# Mutating a minibinder against the C-terminal domain of an McjB-like protein

The surface covered by the binder centred on a set of β-strands, bordered by charged loops and a short helical segment with small side chains. It belonged to a microcin J25-processing protein McjB C-terminal domain-containing protein from Eubacteriales. All structures and changes in binding described here were computational predictions, not measurements.

Target sequence: MELETLVRNFRKAIEDAQTNYEPGSFFRKFPTRQCGHTSDMLAQYLIDNGIGPITYVSGTYYGDDPEDSWHHAWLVLDGLVIDITGDQFRYHPAPLTFNIPVYIGPTAEFHRLFEVTPAGCSAHHGLERHWIHYHDLRSWYETILKYLV

Starting minibinder, 90 residues: GYYYDDDYFLDDLARMAFNALDDFVEKIRELAESGGNGAKLEVAISLAKEMVEFIGRLFEKFENNERLTREEIRRAHELIDEFQERVREL

Helix 1 of the binder ran from target R33 across H71 and Y56, while helix 3 reached from the loop following target Y62 to A119. Each trial was made on the working design, the best up to that point, and compared with it.

## Trial 1: Y4F, R15M and R70M

Together, Y4F, R15M and R70M ranked far worse and were discarded. Binder Y4 had rested against target S69, R15 had formed a salt bridge with target D40, and R70 had hydrogen-bonded to target S69 and the backbone of G63 and D65. The variant could not be placed reliably. Methionine cannot reproduce either arginine's polar contacts, so either loss could have contributed.

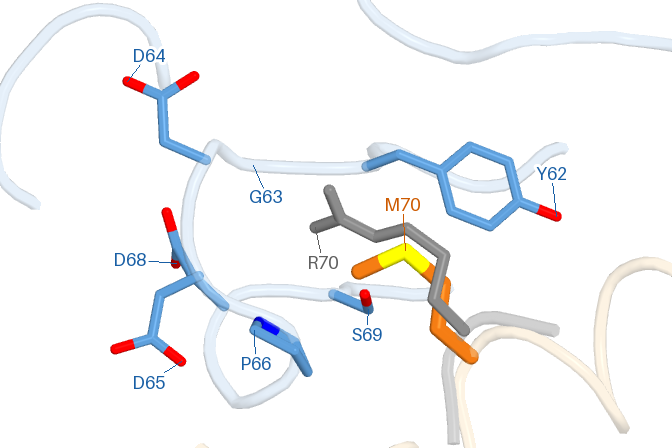
R70M beside target Y62, G63, D65 and S69, with the old side chain gray, the new one orange and target residues blue. Each close-up shows one of several predicted models, with close polar atoms joined by dashes; the text goes by what most predictions agree on, which may be fewer bonds.

## Trial 2: Y8D

Y8D was predicted to be harmless, but brought no gain and was not kept. The helix 1 tyrosine had lain against target C35 and G36, whereas aspartate hydrogen-bonded to their backbone. These polar contacts may have compensated for the missing ring.

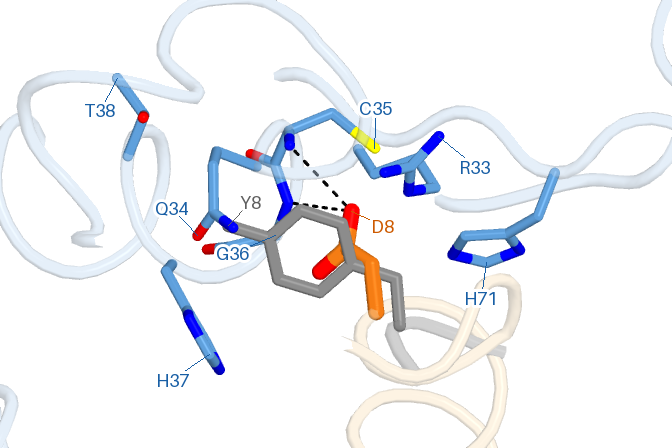
Y8D with target R33 to T38 and H71.

## Trial 3: D5T, R15Y and H77R

The predicted effect of D5T, R15Y and H77R was strongly negative, and the set was dropped. It removed the charges that had paired binder D5 with target R33 and binder R15 with target D40, and replaced the histidine lying against target T117. No dependable binding mode emerged to show which mattered most.

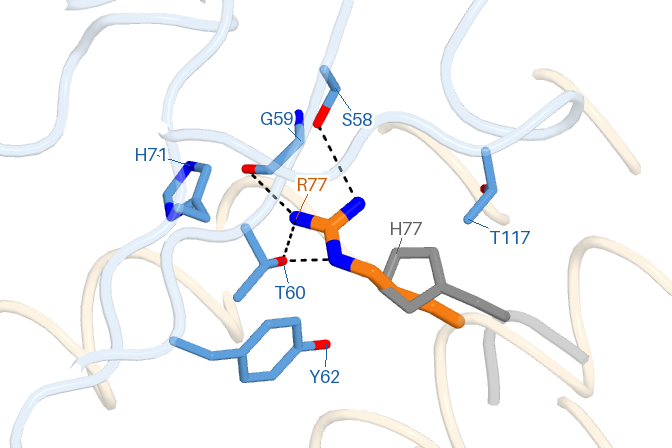
H77R near target T60, Y62 and T117.

## Trial 4: D12F, R15L and R74H

With D12F, R15L and R74H, predicted affinity decreased sharply, so the working design stood. Binder D12 had hydrogen-bonded to Y56, S58 and H71 on the target's strands, while R15 and R74 had paired with target D40 and E115. The variant's placement was uncertain, but phenylalanine and leucine would probably leave their polar neighbours unsatisfied.

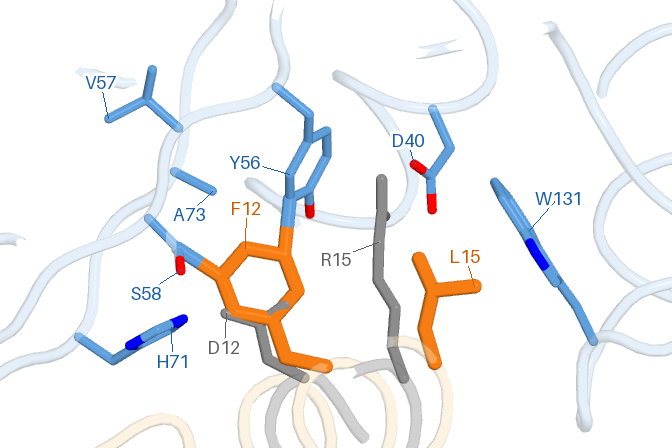
D12F and R15L facing target D40, Y56, S58 and H71.

## Trial 5: G1E, R15M and D81M

G1E, R15M and D81M were predicted to be very harmful and were rejected. Binder G1 had only grazed the target, whereas D81 had hydrogen-bonded to the backbone of target A119. Like every earlier variant lacking R15, this one gave no trustworthy complex, which implicated the salt bridge to target D40 without isolating it.

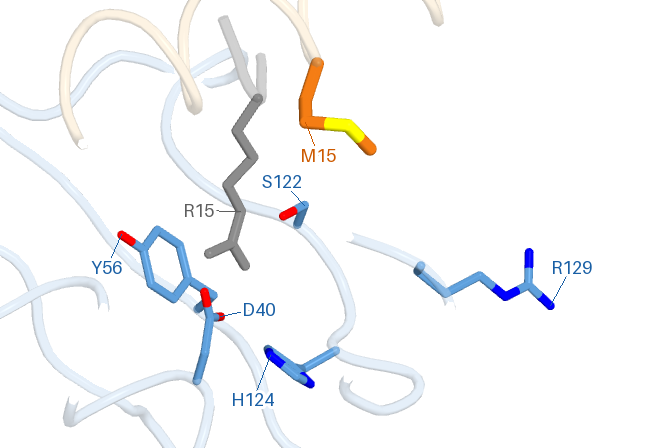
R15M near target D40, Y56 and H124.

## Trial 6: Y3F

Y3F left predicted affinity essentially unchanged and was not adopted. In the binder's N-terminal loop, tyrosine had contacted target E67, S69 and W70, and phenylalanine lay against R33 and W70. The hydroxyl therefore seemed dispensable.

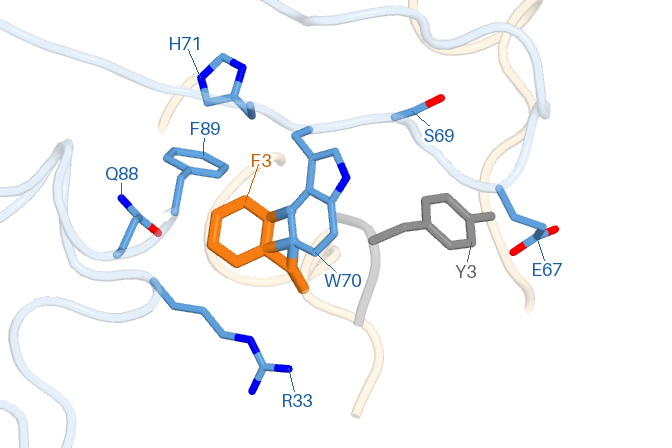
Y3F with target R33, E67, S69 and W70.

## Trial 7: F9W

F9W ranked better and entered the working design. From helix 1, phenylalanine had contacted only target H71, while tryptophan also reached T60, S69 and W70. The binder shifted, and its D5 lost the salt bridge to target R33. Broader coverage of the strands by the indole plausibly outweighed that loss.

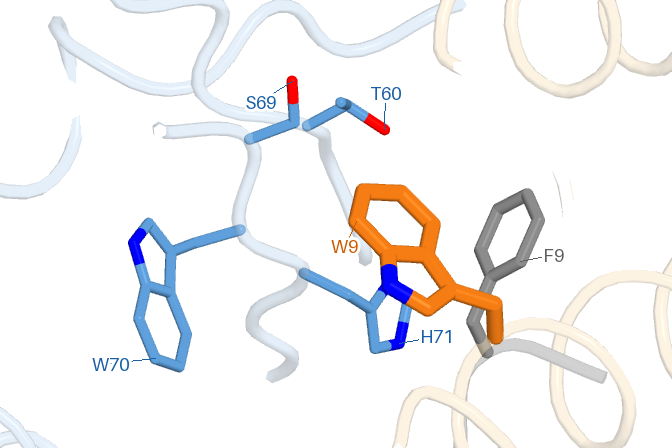
F9W against target T60, S69, W70 and H71.

## Trial 8: Y4N

The predicted effect of Y4N was neutral, and tyrosine stayed. Binder Y4 now only brushed target R33, and asparagine made no lasting contact, so there was apparently little to lose.

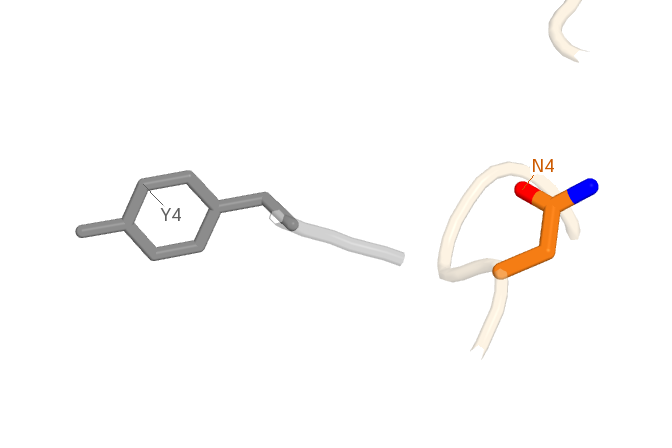
Y4N with the old binder laid onto the new pose and no target residue close enough to draw.

## Trial 9: Y4E, Y8D and H77Y

Predicted affinity increased with Y4E, Y8D and H77Y, and all were carried forward. Binder E4 gained a salt bridge to target R33. D8 stayed against target R33 and H71, though without tyrosine's hydrogen bond to the H71 backbone. On helix 3, Y77 kept the contact with target T117 and added a hydrogen bond to T60. Both the acidic charge near R33 and the longer reach at position 77 could have helped.

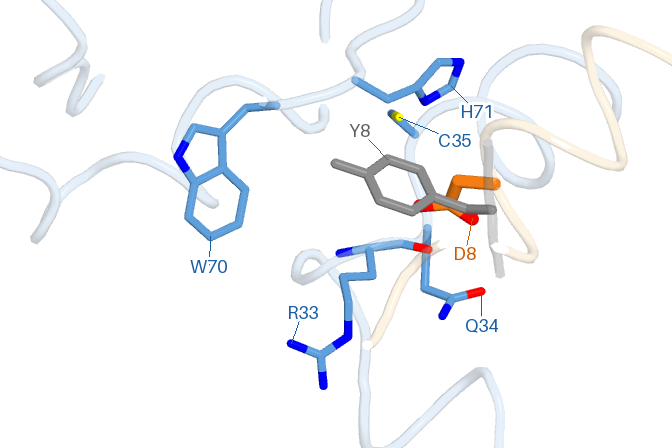
Y8D near target R33, C35 and H71.

## Trial 10: Y3L, D8L and I73Q

The combination of Y3L, D8L and I73Q ranked far worse and was set aside. Binder positions 3 and 73 made marginal contact at most, before and after. L8 lay against target R33 and C35 but offered no countercharge, and binder W9 lost its hold on target T60 and S69, including a hydrogen bond to T60. Either change might have contributed.

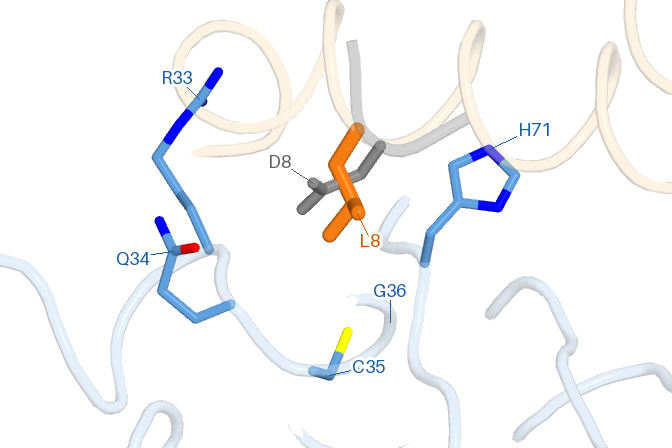
D8L beside target R33, C35 and H71.

## Trial 11: Y2F, D8E and D81R

Y2F, D8E and D81R were predicted to be harmful and were not retained. Binder position 2 stayed clear of the target, the longer E8 reached the backbone of target Q34 to G36, and R81 traded a backbone hydrogen bond at target A119 for a salt bridge with E115. The binder shifted and its W9 left target T60 and S69, suggesting that the new contacts came at the expense of the overall fit.

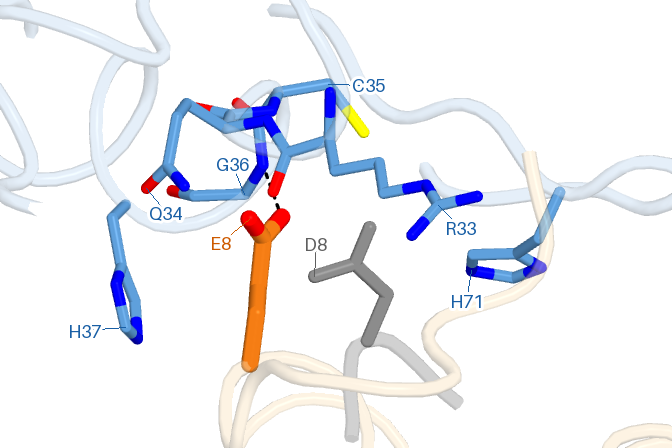
D8E with target R33 to H37 and H71.

## Trial 12: G1M, D11Y and D12I

G1M, D11Y and D12I decreased predicted affinity, leaving the working design unchanged. Binder M1 found no stable partner, while Y11 gave up a hydrogen bond to target H133, settled among G36, H37, H133 and L137, and bonded to D40. I12 still touched target S58 and H71 but lost aspartate's hydrogen bonds to the strands, and binder W9 again lost its bond to target T60. The added packing apparently could not replace these polar contacts.

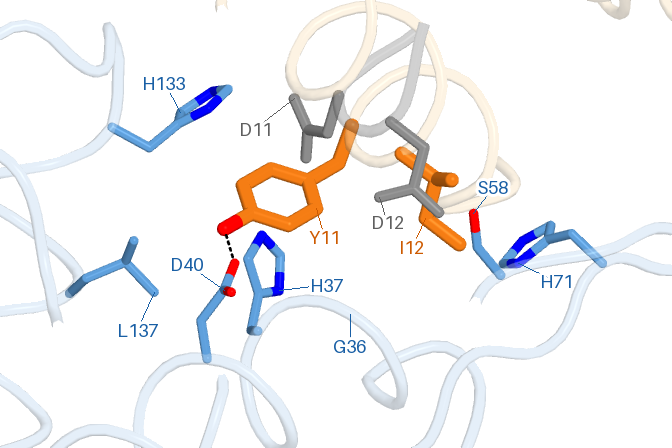
D12I and D11Y among target H37, D40, S58, H71 and H133.

## Trial 13: R70Y, I73L and Q84H

For R70Y, I73L and Q84H, the predicted effect was strongly negative, and none was kept. On helix 3, I73 and Q84 had only skimmed the target, but R70 had hydrogen-bonded to target S69 and the backbone of G63, D65 and D68. A rigid aromatic ring may suit that loop poorly, although the modelled complex was too uncertain to confirm this.

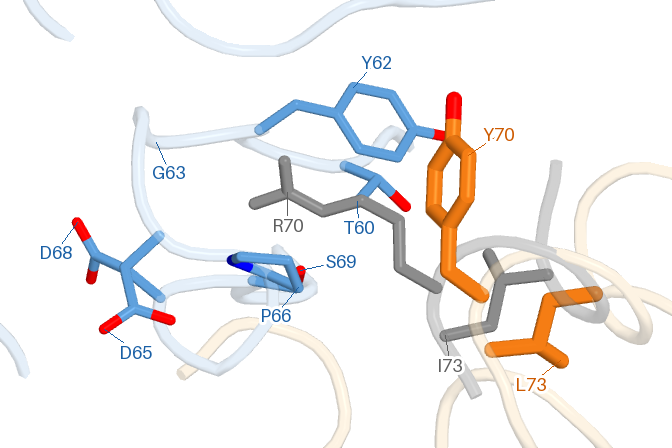
R70Y and I73L laid onto the earlier design's pose, near target T60, Y62, P66 and S69.

## Trial 14: E4G, R15K and D81P

The variant carrying E4G, R15K and D81P ranked far worse and was abandoned. Binder G4 lost the salt bridge to target R33, and P81 touched target A119 without hydrogen-bonding to it. K15 still paired with target D40 but leaned on W131 instead of Y56, and the binder shifted. Since glycine and proline also tend to destabilise helices, the decline could not be assigned to lysine.

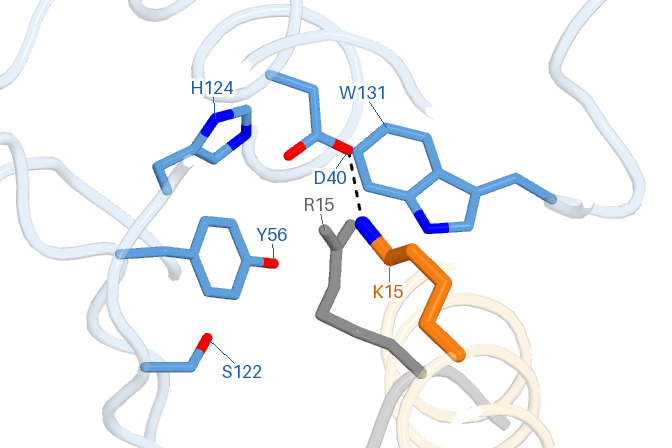
R15K near target D40, Y56 and W131.

## Trial 15: D5R, D7Q and R70N

D5R, D7Q and R70N were predicted to be helpful and joined the working design. Where binder D5 had contacted only target R33, arginine added contact with W70, a salt bridge to E67 and hydrogen bonds to the backbone of E67 and S69. Q7 just reached target R33. N70 covered less of the loop than arginine had, yet remained against target Y62 and bonded to G63 and S69. Position 5 may have supplied the gain while asparagine preserved enough of the old grip.

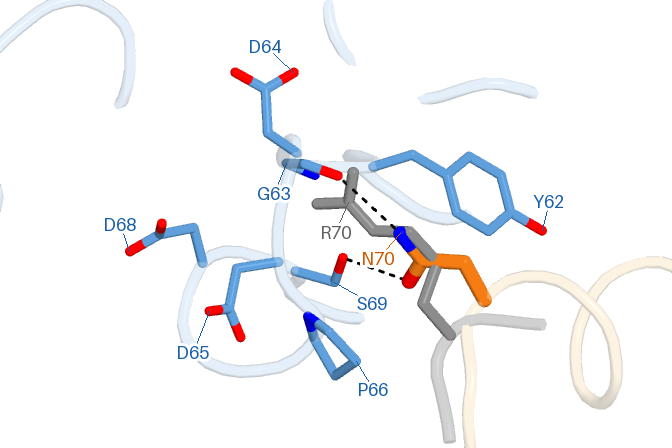
R70N beside target Y62, G63, P66 and S69.

## Trial 16: W9N, M16L and G38S

With W9N, M16L and G38S, predicted affinity increased, and the set was adopted. Binder N9 gave up tryptophan's packing but kept the hydrogen bond to target T60, hinting that this bond mattered more than bulk in this background. L16 covered target A119 and G120 as methionine had, and S38 on helix 2 made no stable contact. Binder R5 switched its salt bridge to target D68 as binder R67 engaged target E67. These contacts did not clearly explain the gain.

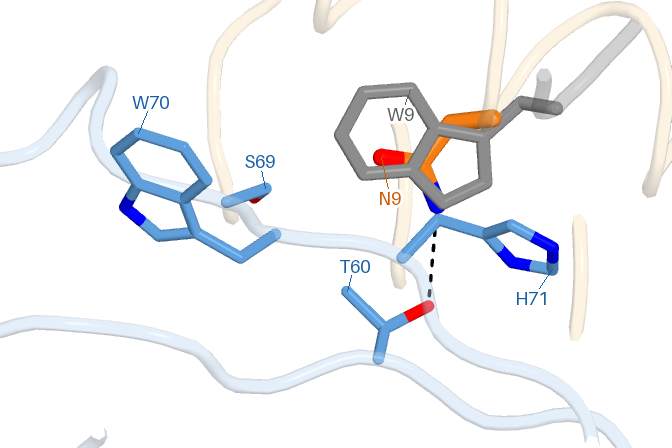
W9N with target T60, S69, W70 and H71.

## Trial 17: D22A, F59Y and Q84L

D22A, F59Y and Q84L were predicted to be very harmful and were discarded. Binder A22 gained contact with target W131, position 59 stayed off the interface, and L84 touched target A119 less than glutamine had. Binder E4, R5 and R67 also lost contacts, but the size of the decline remained unexplained.

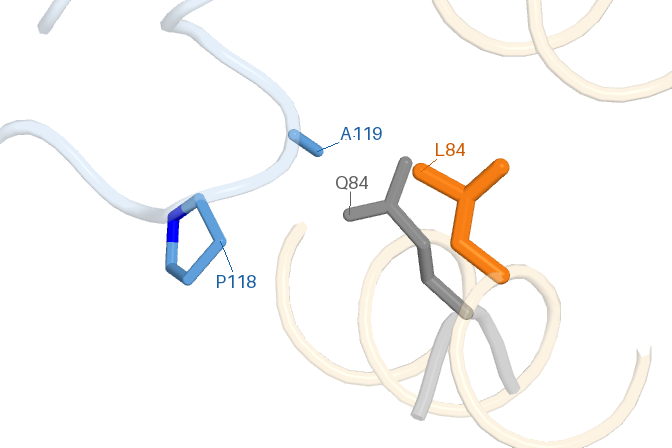
Q84L next to target P118 and A119.

## The resulting design and the target's preferences

The best design came from trial 16 and ranked far better than the start, with a confidently predicted interface. It carried Y4E, D5R, D7Q, Y8D, F9N, M16L, G38S, R70N and H77Y.

Final sequence: GYYERDQDNLDDLARLAFNALDDFVEKIRELAESGGNSAKLEVAISLAKEMVEFIGRLFEKFENNERLTNEEIRRAYELIDEFQERVREL

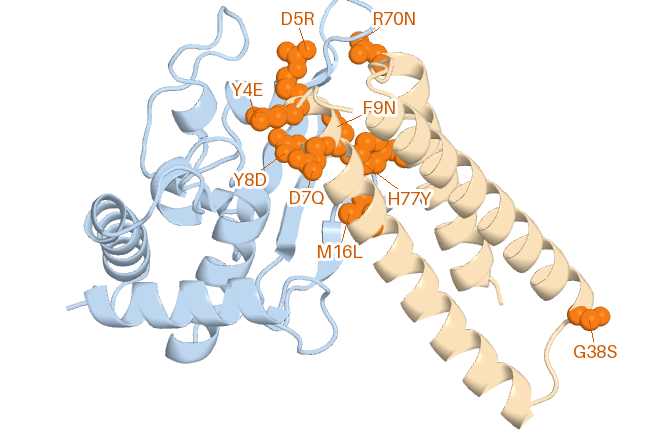
The final complex, with the target pale blue, the binder pale orange and side chains that differ from the start as orange spheres.

Because most mutations were tested in groups, the preferences at single positions were largely inferred. On binder helix 1, the predictions favored acidic residues at 4 and 8 around target R33, and arginine at 5 beside the acidic loop. They also favored aspartate at 12 against target S58 and H71, and arginine at 15 paired with target D40. Position 9 did well with tryptophan or asparagine, both able to hydrogen-bond to target T60, and position 16 with a hydrophobic side chain over target A119 and G120.

On helix 3, the favored designs had asparagine or arginine at 70 bonding to the target's loop backbone, I73 and R74 against target Y62 with R74 also pairing with E115, and D81 and Q84 at target A119. The predictions argued against hydrophobic or aromatic replacements at binder positions 12, 15 and 70, against glycine or proline in the contacting helices, and against new contacts that displaced established hydrogen bonds.